# Designing a minibinder for Cu-Zn superoxide dismutase

The target is superoxide dismutase [Cu-Zn].

Target sequence: MYQSYSYPNNNCYAYPHAQSLAVAYIKGGPLQPEIQGSVWFKEVPGGTEVYVEVKGLPPYQPATNDDAPVGPHGFHLHEFGSCEVSDPEDPFQQAGEHWAPHGQPHGNHAGDFPVLFSNNGYARMSFFTNKFKPADAIGKAVIIHKNPDDYRSQPAGDAGKRLACGIVQWYC

Starting binder sequence: QEEKEMSEEEQKENFKAQAEELAKILKKDPKKGLPDSLLNILKTKRSSFSNTFKLKQDKDDPTKLKVEFLN

Computed backbone of the complex, before any changes:
């Protein structure tokens, strides 16, 4: 069930000069409930360092004539901070489309991240981006997709079903 | 449902296969180079994939990806 209310007395919001580290705690949806992990957004000079640790991902399966590959997984910020499942066959649609703060096409969105590579269901990744600061990501949804992102197809890079979701919030 | 634990060598081959899958997908339109969002991330020296490799643009073919194992 969607929880739309943020607590106004969150200690993170009472300490503005400490607001340089954000986190999204990742939970698997109905298509892959085993997924769990976290995505961290650390403010650094010039942008954001992003750190990802996730387990429970499905094993890599190469493309066939009939099926898109499973993994490396598309990985994005989405515009709305909702991890409501709604349709268990097509979960997390309430998060909306990929976050596009200046109307750029897919492949150039601030939240178009590198795909997640995994072994034994485990993925760990870090990277720097100059496209946003952690504050810009607060309240967006992080979503892990089943299929790879081609970084060109509109609107979503053909990344497929949404496996897991987490909402970006300040870390206290 | 059941997943077998992979050896270090099997894990490297599995990462390499995933990188080759991505490279294949990125070449669907061979008139285009690598996408800007991916290039911007790869140009920094601060990327790491599963703490075992970096993904880099190939020096000799800018449409290809190179896997460089770190450990």
């Amino acid at each position: 069930m969607y929880q739309s209310y943020s607590y106004p007395n969150n200690n993170c919001y009472a300490y503005p000069h400490a607001q340089s580290l954000a986190v999204a705690y990742i939970k698997g949806g109905p298509l892959q409930p085993e997924i769990q992990g976290s995505v961290w957004f650390k403010e650094v000079p010039g942008g954001t360092e992003v750190y990802v640790e996730v387990k429970g991902l499905p094993p890599y399966q190469p493309a066939t004539n009939d099926d898109a590959p499973v993994g490396p997984h598309g990985f994005h910020l989405h515009e709305f901070g909702s991890c409501e499942v709604s349709d268990p066959e097509d979960p997390f649609q309430q998060a909306g489309e990929h976050w596009a703060p200046h109307g750029q096409p897919h492949g150039n969105h601030a939240g178009d991240f590198p795909v997640l590579f995994s072994n034994n269901g485990y993925a760990r990744m870090s990277f720097f981006t100059n496209k946003f600061k952690p504050a810009d990501a607060i309240g967006k949804a992080v979503i892990i997709h089943k299929n790879p992102d081609d970084y060109r197809s509109q609107p979503a890079g053909d990344a497929g079903k949404r496996l897991a979701c987490g909402i970006v919030q300040w870390y206290c | 449902q059941e997943e077998k634990e992979m050896s270090e060598e099997e894990q490297k081959e599995n990462f390499k296969a995933q990188a080759e899958e991505l490279a294949k997908i990125l070449k669907k339109d061979p008139k285009k180079g690598l996408p800007d969002s991916l290039l911007n991330i790869l140009k920094t020296k601060r990327s790491s994939f599963s703490n075992t490799f970096k993904l880099k643009q190939d020096k000799d073919d800018p449409t290809k990806l190179k896997v460089e194992f770190l450990n």

All structures and binding effects described here are computed predictions, not laboratory measurements.

## 1. Leu26 and Lys32

The first candidate changes binder leucine 26 to asparagine and lysine 32 to tyrosine. It ranks worse than the starting design, which remains the template, the best design so far.

Asn26, in helix 1, hydrogen-bonds to target Arg152, as the leucine's backbone did. In the following loop, Tyr32 replaces a like-charge clash with packing and a backbone hydrogen bond to that arginine. This looks favorable, but hydrogen bonds to target Ala63 and Gly107 disappear elsewhere, perhaps outweighing the gain.

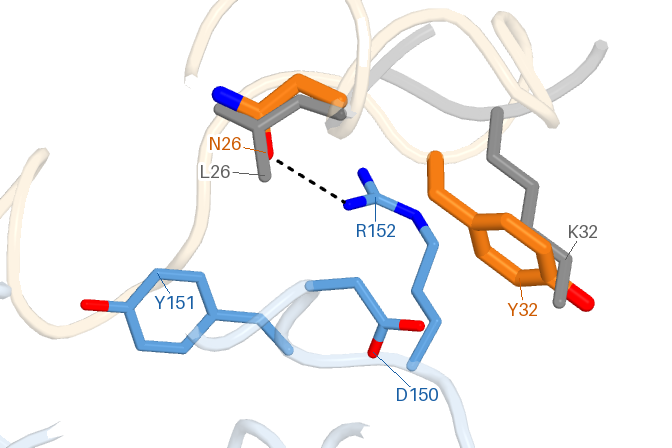
Leucine 26 to asparagine and lysine 32 to tyrosine near target Asp150, Tyr151 and Arg152, with old side chains gray, new ones orange and target residues blue. The close-ups each come from a single predicted structure, whose polar contacts are dashed; a bond that most other predictions lack is treated as absent in the text.

## 2. Leu26 and Ile41

Leucine 26 to aspartate, with isoleucine 41 to methionine, scores below the template.

Asp26 forms a salt bridge with target Arg152, and Met41, in helix 2, keeps the isoleucine's packing against target Pro114 and Phe127. However, binder Glu21 and Ser50 lose hydrogen bonds to the target's backbone. A new charge pair does not guarantee a better interface.

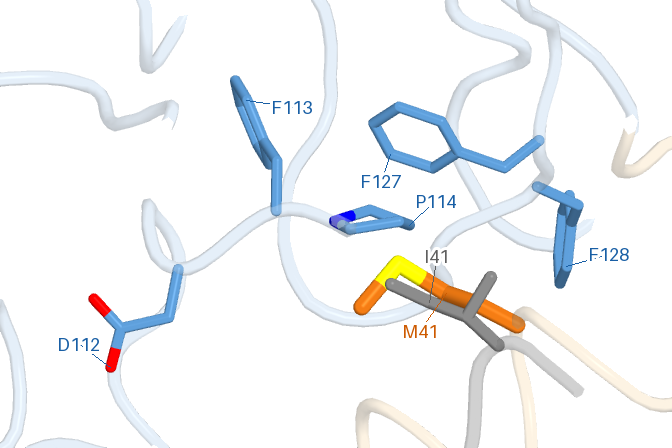
Isoleucine 41 to methionine beside target Pro114 and Phe127.

## 3. Gln18 and Lys28

Changing glutamine 18 to phenylalanine and lysine 28 to arginine is predicted to destabilize the complex severely.

The candidate cannot be placed reliably on the target. In the template, Gln18 nestles against target Tyr60, Pro72 and Phe117 and hydrogen-bonds to the backbone of Ser118, while Lys28 only grazes the target. A phenyl ring cannot make that bond and may be too bulky, but either helix 1 substitution could be responsible.

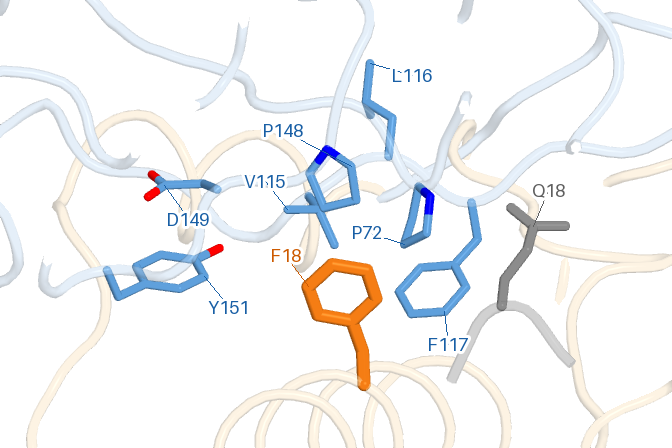
Glutamine 18 to phenylalanine, overlaid on the template's pose, near target Pro72, Val115 and Phe117.

## 4. Ser37

With serine 37 changed to proline, the candidate ranks about level with the template, which is kept.

Ser37, in helix 2, hydrogen-bonds to the backbone of target Gly107. Proline has no amide hydrogen or hydroxyl to donate, and instead rests against target Asp112, Phe113, Pro114 and Tyr151. The new packing seems to offset the lost bonds.

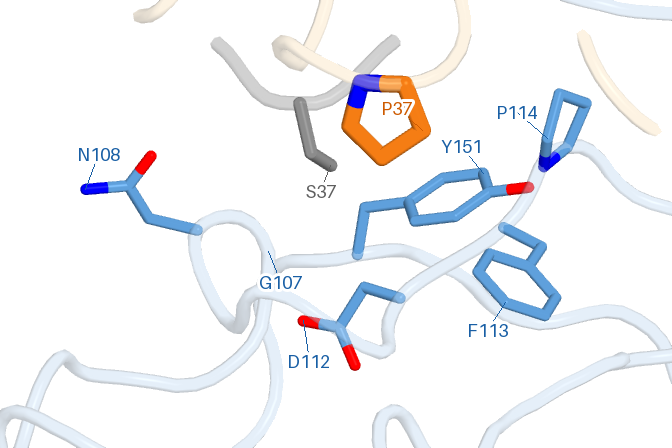
Serine 37 to proline among target Gly107, Asp112, Phe113, Pro114 and Tyr151.

## 5. Asp36 and Ile41

Aspartate 36 to glutamate, together with isoleucine 41 to valine, leaves the ranking essentially unchanged, and neither is adopted.

Both acids merely brush target Asn108. Valine, one carbon smaller than isoleucine, still reaches target Pro114 and Phe127, which may explain the tolerance.

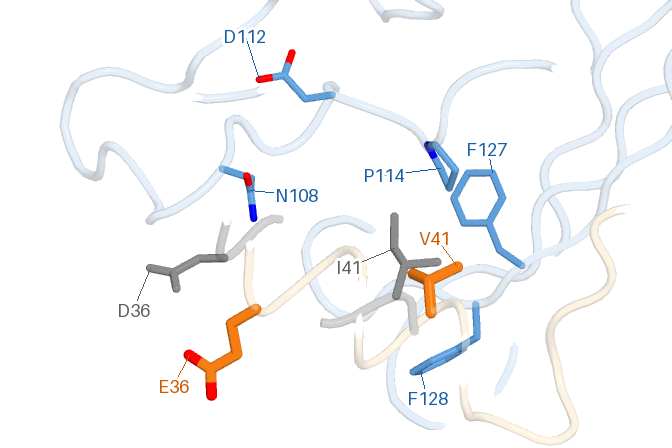
Isoleucine 41 to valine and aspartate 36 to glutamate near target Asn108, Pro114 and Phe127.

## 6. Glu21 and Ile41

This candidate changes glutamate 21 to isoleucine and isoleucine 41 to tyrosine. It scores about the same, so the template stands.

In helix 1, Ile21 still lies against target Tyr60 and Pro69 but gives up the glutamate's hydrogen bonds to Tyr60 and Ala63 and its contact with Pro72. Tyr41 keeps the old packing, adds target Phe113 and hydrogen-bonds to the backbone of Asp112. Loss and gain may cancel.

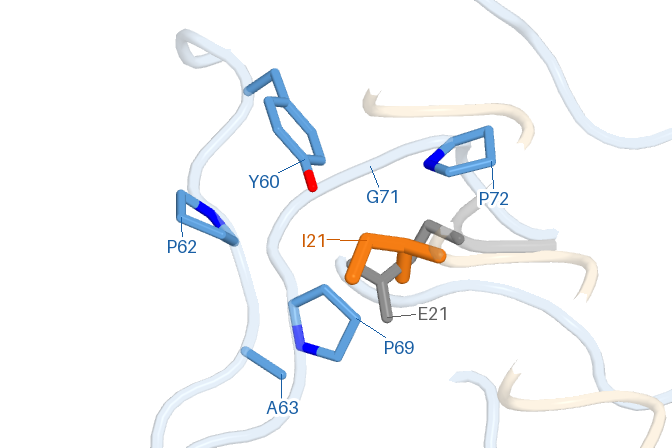
Glutamate 21 to isoleucine beside target Tyr60, Ala63, Pro69 and Pro72.

## 7. Leu42

Leucine 42 to isoleucine ranks better and becomes the template.

Neither side chain at this helix 2 position touches the target consistently. Binder Asp36 gains contact with target Asn108, while Ala19, Ser50 and Asn51 each lose an interaction. These changes do not explain the improvement, though the different branching might adjust the binder's own packing.

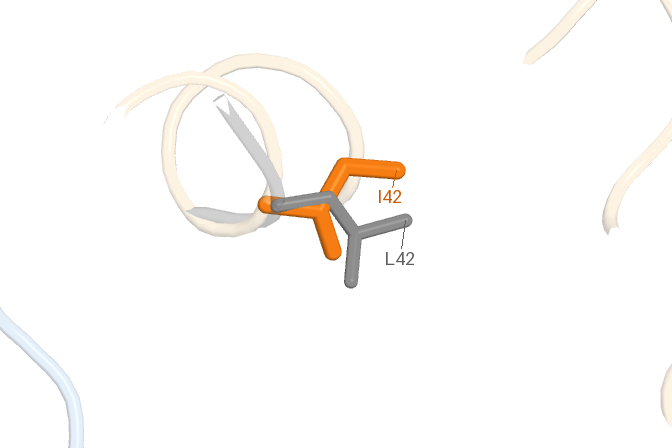
Leucine 42 to isoleucine, with no target residue close enough to draw.

## 8. Arg46

Changing arginine 46 to glutamate is predicted to destabilize the complex.

From the loop after helix 2, Arg46 forms a salt bridge with target Glu49. The substitution puts two negative charges together, and the repulsion probably costs more than a new backbone hydrogen bond to target Ser126 returns. Packing against target Phe128 survives, but Arg46 stays in the template.

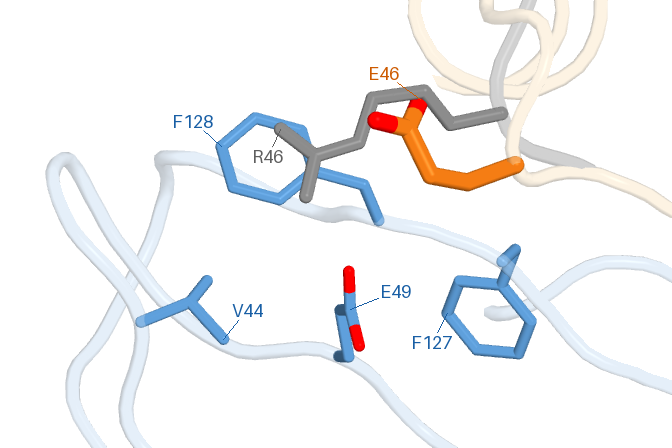
Arginine 46 to glutamate near target Glu49 and Phe128.

## 9. Gln18 and Leu34

Glutamine 18 to methionine, with leucine 34 to phenylalanine, scores below the template.

Met18 fits against the same target residues as glutamine but loses the hydrogen bond to Ser118. Loop position 34 hardly reaches target Arg152 with either side chain. Together with candidate 3, this suggests that the amide at position 18 matters, although neither candidate tests it alone.

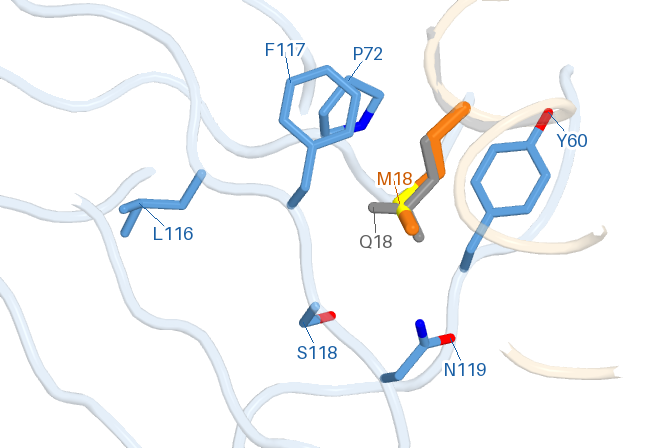
Glutamine 18 to methionine among target Tyr60, Pro72, Phe117 and Ser118.

## 10. Phe49

The candidate with binder phenylalanine 49 changed to glutamate ranks worse.

This loop phenylalanine lies against a nonpolar patch formed by target Pro114, Phe117 and Met125. Glutamate makes no lasting contact, probably because burying a charge there is costly. The ring is retained.

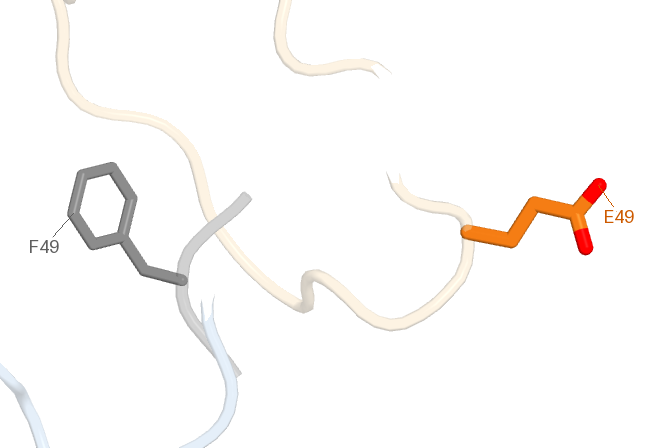
Phenylalanine 49 to glutamate, with the earlier binder overlaid on the new pose and no target residue close enough to draw.

## 11. Ser47

Serine 47 to phenylalanine is predicted to stabilize the complex and is carried forward, joining Ile42 in the template.

The small, polar serine touches target Phe127. The new ring reaches from the same loop to target Pro114 and Met125, and binder Leu38 also gains contact with target Tyr151. Covering more of this nonpolar surface is the likely benefit.

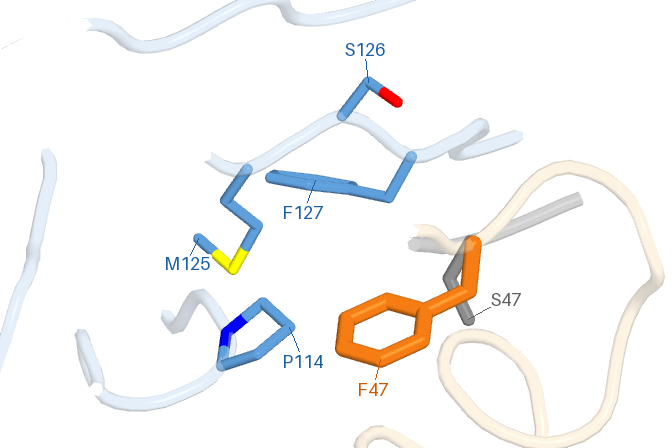
Serine 47 to phenylalanine beside target Pro114, Met125 and Phe127.

## 12. Leu26 and Lys28

Leucine 26 to isoleucine, with lysine 28 to arginine, scores far below the template.

Both original side chains have little or no target contact here. Ile26 gains a backbone hydrogen bond to target Arg152, which Arg28 skims, while binder Gly33 loses its bond to Arg152 and Ser48 its bond to target Arg124. That hardly explains so large a drop. Arg28 also appears in candidate 3, making it suspect, but it is never tested alone.

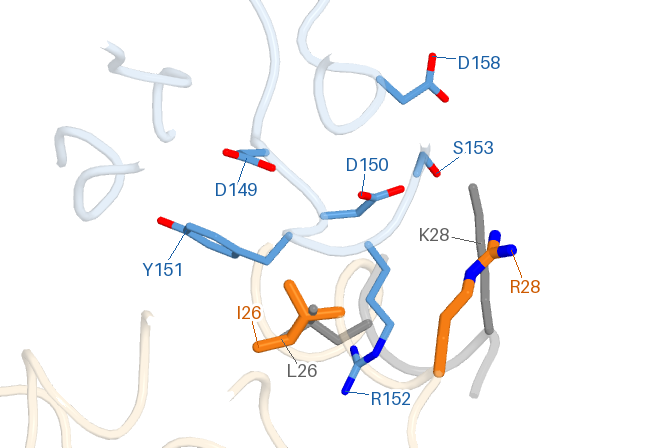
Leucine 26 to isoleucine and lysine 28 to arginine near target Asp150, Arg152 and Asp158.

## 13. Glu21 and Ile25

Changing glutamate 21 to tyrosine and isoleucine 25 to arginine gives a candidate that ranks worse.

Arg25, in helix 1, forms salt bridges with target Asp150 and Asp158 but loses the isoleucine's contact with Pro148. Tyr21 touches target Pro69 and Pro148 and abandons the hydrogen bonds to Tyr60 and Ala63. Binder Asn14 also loses its hold on target Asn119, so the bulkier pair may unseat the helix.

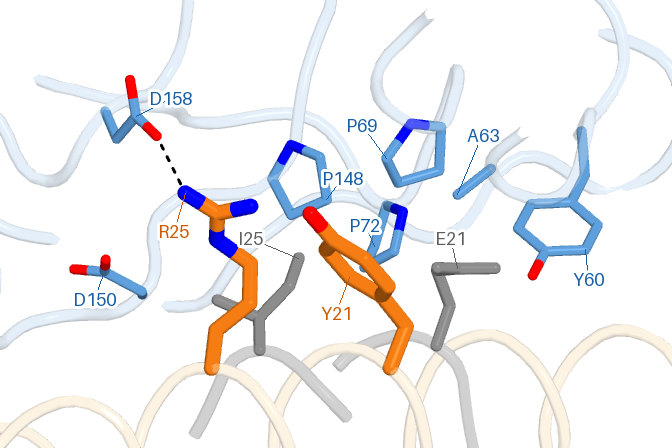
Glutamate 21 to tyrosine and isoleucine 25 to arginine near target Tyr60, Pro69, Pro148, Asp150 and Asp158.

## 14. Ile25 and Asp36

Isoleucine 25 to valine, with aspartate 36 to glutamate, scores above the template, and both substitutions are kept.

Val25 preserves the packing against target Pro148 and Asp150, while neither acid at position 36 makes steady contact. Binder Lys28 gains a salt bridge with target Asp158, and Glu21 trades its bond to target Ala63 for contact with Pro72. The smaller valine may let helix 1 settle closer, although the two substitutions cannot be separated.

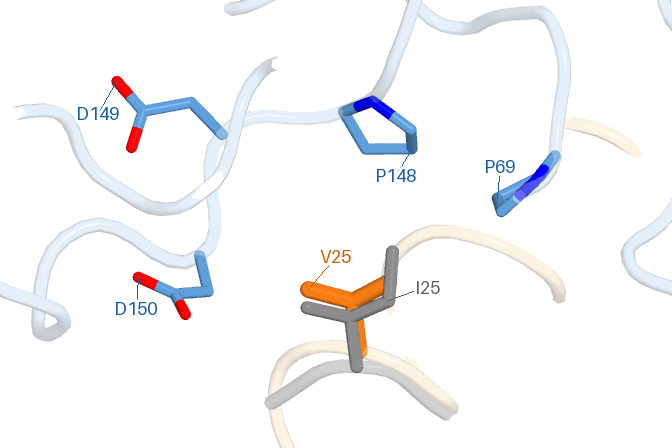
Isoleucine 25 to valine beside target Pro148 and Asp150.

## 15. Pro35

Proline 35 to glutamate ranks far worse, leaving the template unchanged.

Both residues touch target Tyr151, but the binder shifts its pose. Binder Gly33 loses its hydrogen bond to target Arg152, and Arg46 its salt bridge with target Glu49. Proline's rigid ring probably holds the loop before helix 2 in a shape that glutamate cannot maintain.

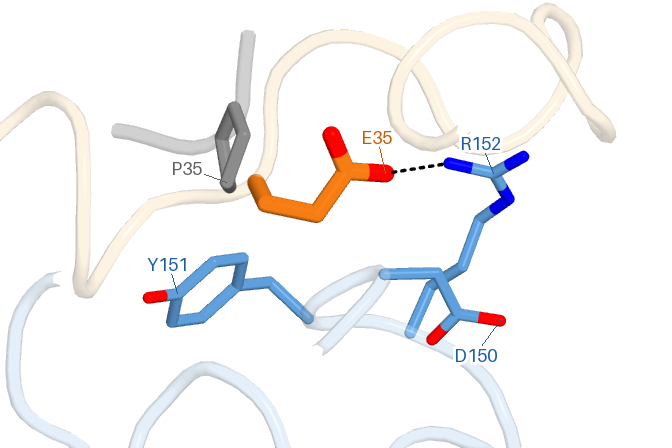
Proline 35 to glutamate near target Asp150, Tyr151 and Arg152.

## What the predictions favor

Candidate 14 is the best overall, ranking far better than the start with a confidently predicted interface. It carries isoleucine 25 to valine, aspartate 36 to glutamate, leucine 42 to isoleucine and serine 47 to phenylalanine.

Final binder sequence: QEEKEMSEEEQKENFKAQAEELAKVLKKDPKKGLPESLLNIIKTKRFSFSNTFKLKQDKDDPTKLKVEFLN

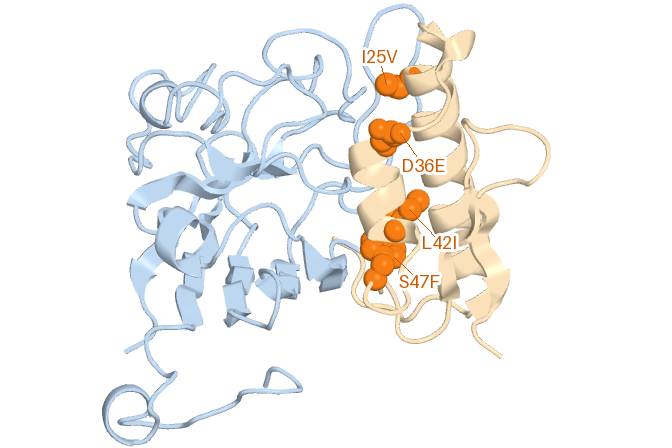
The final complex, with the target pale blue, the binder pale orange and side chains that differ from the start shown as orange spheres.

The predictions favor nonpolar cover for target Pro114, Phe117, Met125 and Phe127. Binder Phe15, Phe47, Phe49 and Leu55 supply much of it, along with position 41, which appears to tolerate several sizes. Along helix 1, they favor hydrogen bonds from Asn14 and Gln18 to target Ser118 and Asn119, and a compact side chain at position 25 against target Pro148. Positive charges suit position 46, opposite target Glu49, and probably position 28, where lysine meets target Asp158. Pro35 and Ile42 are worth keeping, apparently for the binder's own shape.

The predictions argue against glutamate at binder positions 35, 46 and 49. With less certainty, since these substitutions come in pairs, they also disfavor replacing Gln18 or Leu26, arginine at 28, and enlarging positions 21 and 25 together.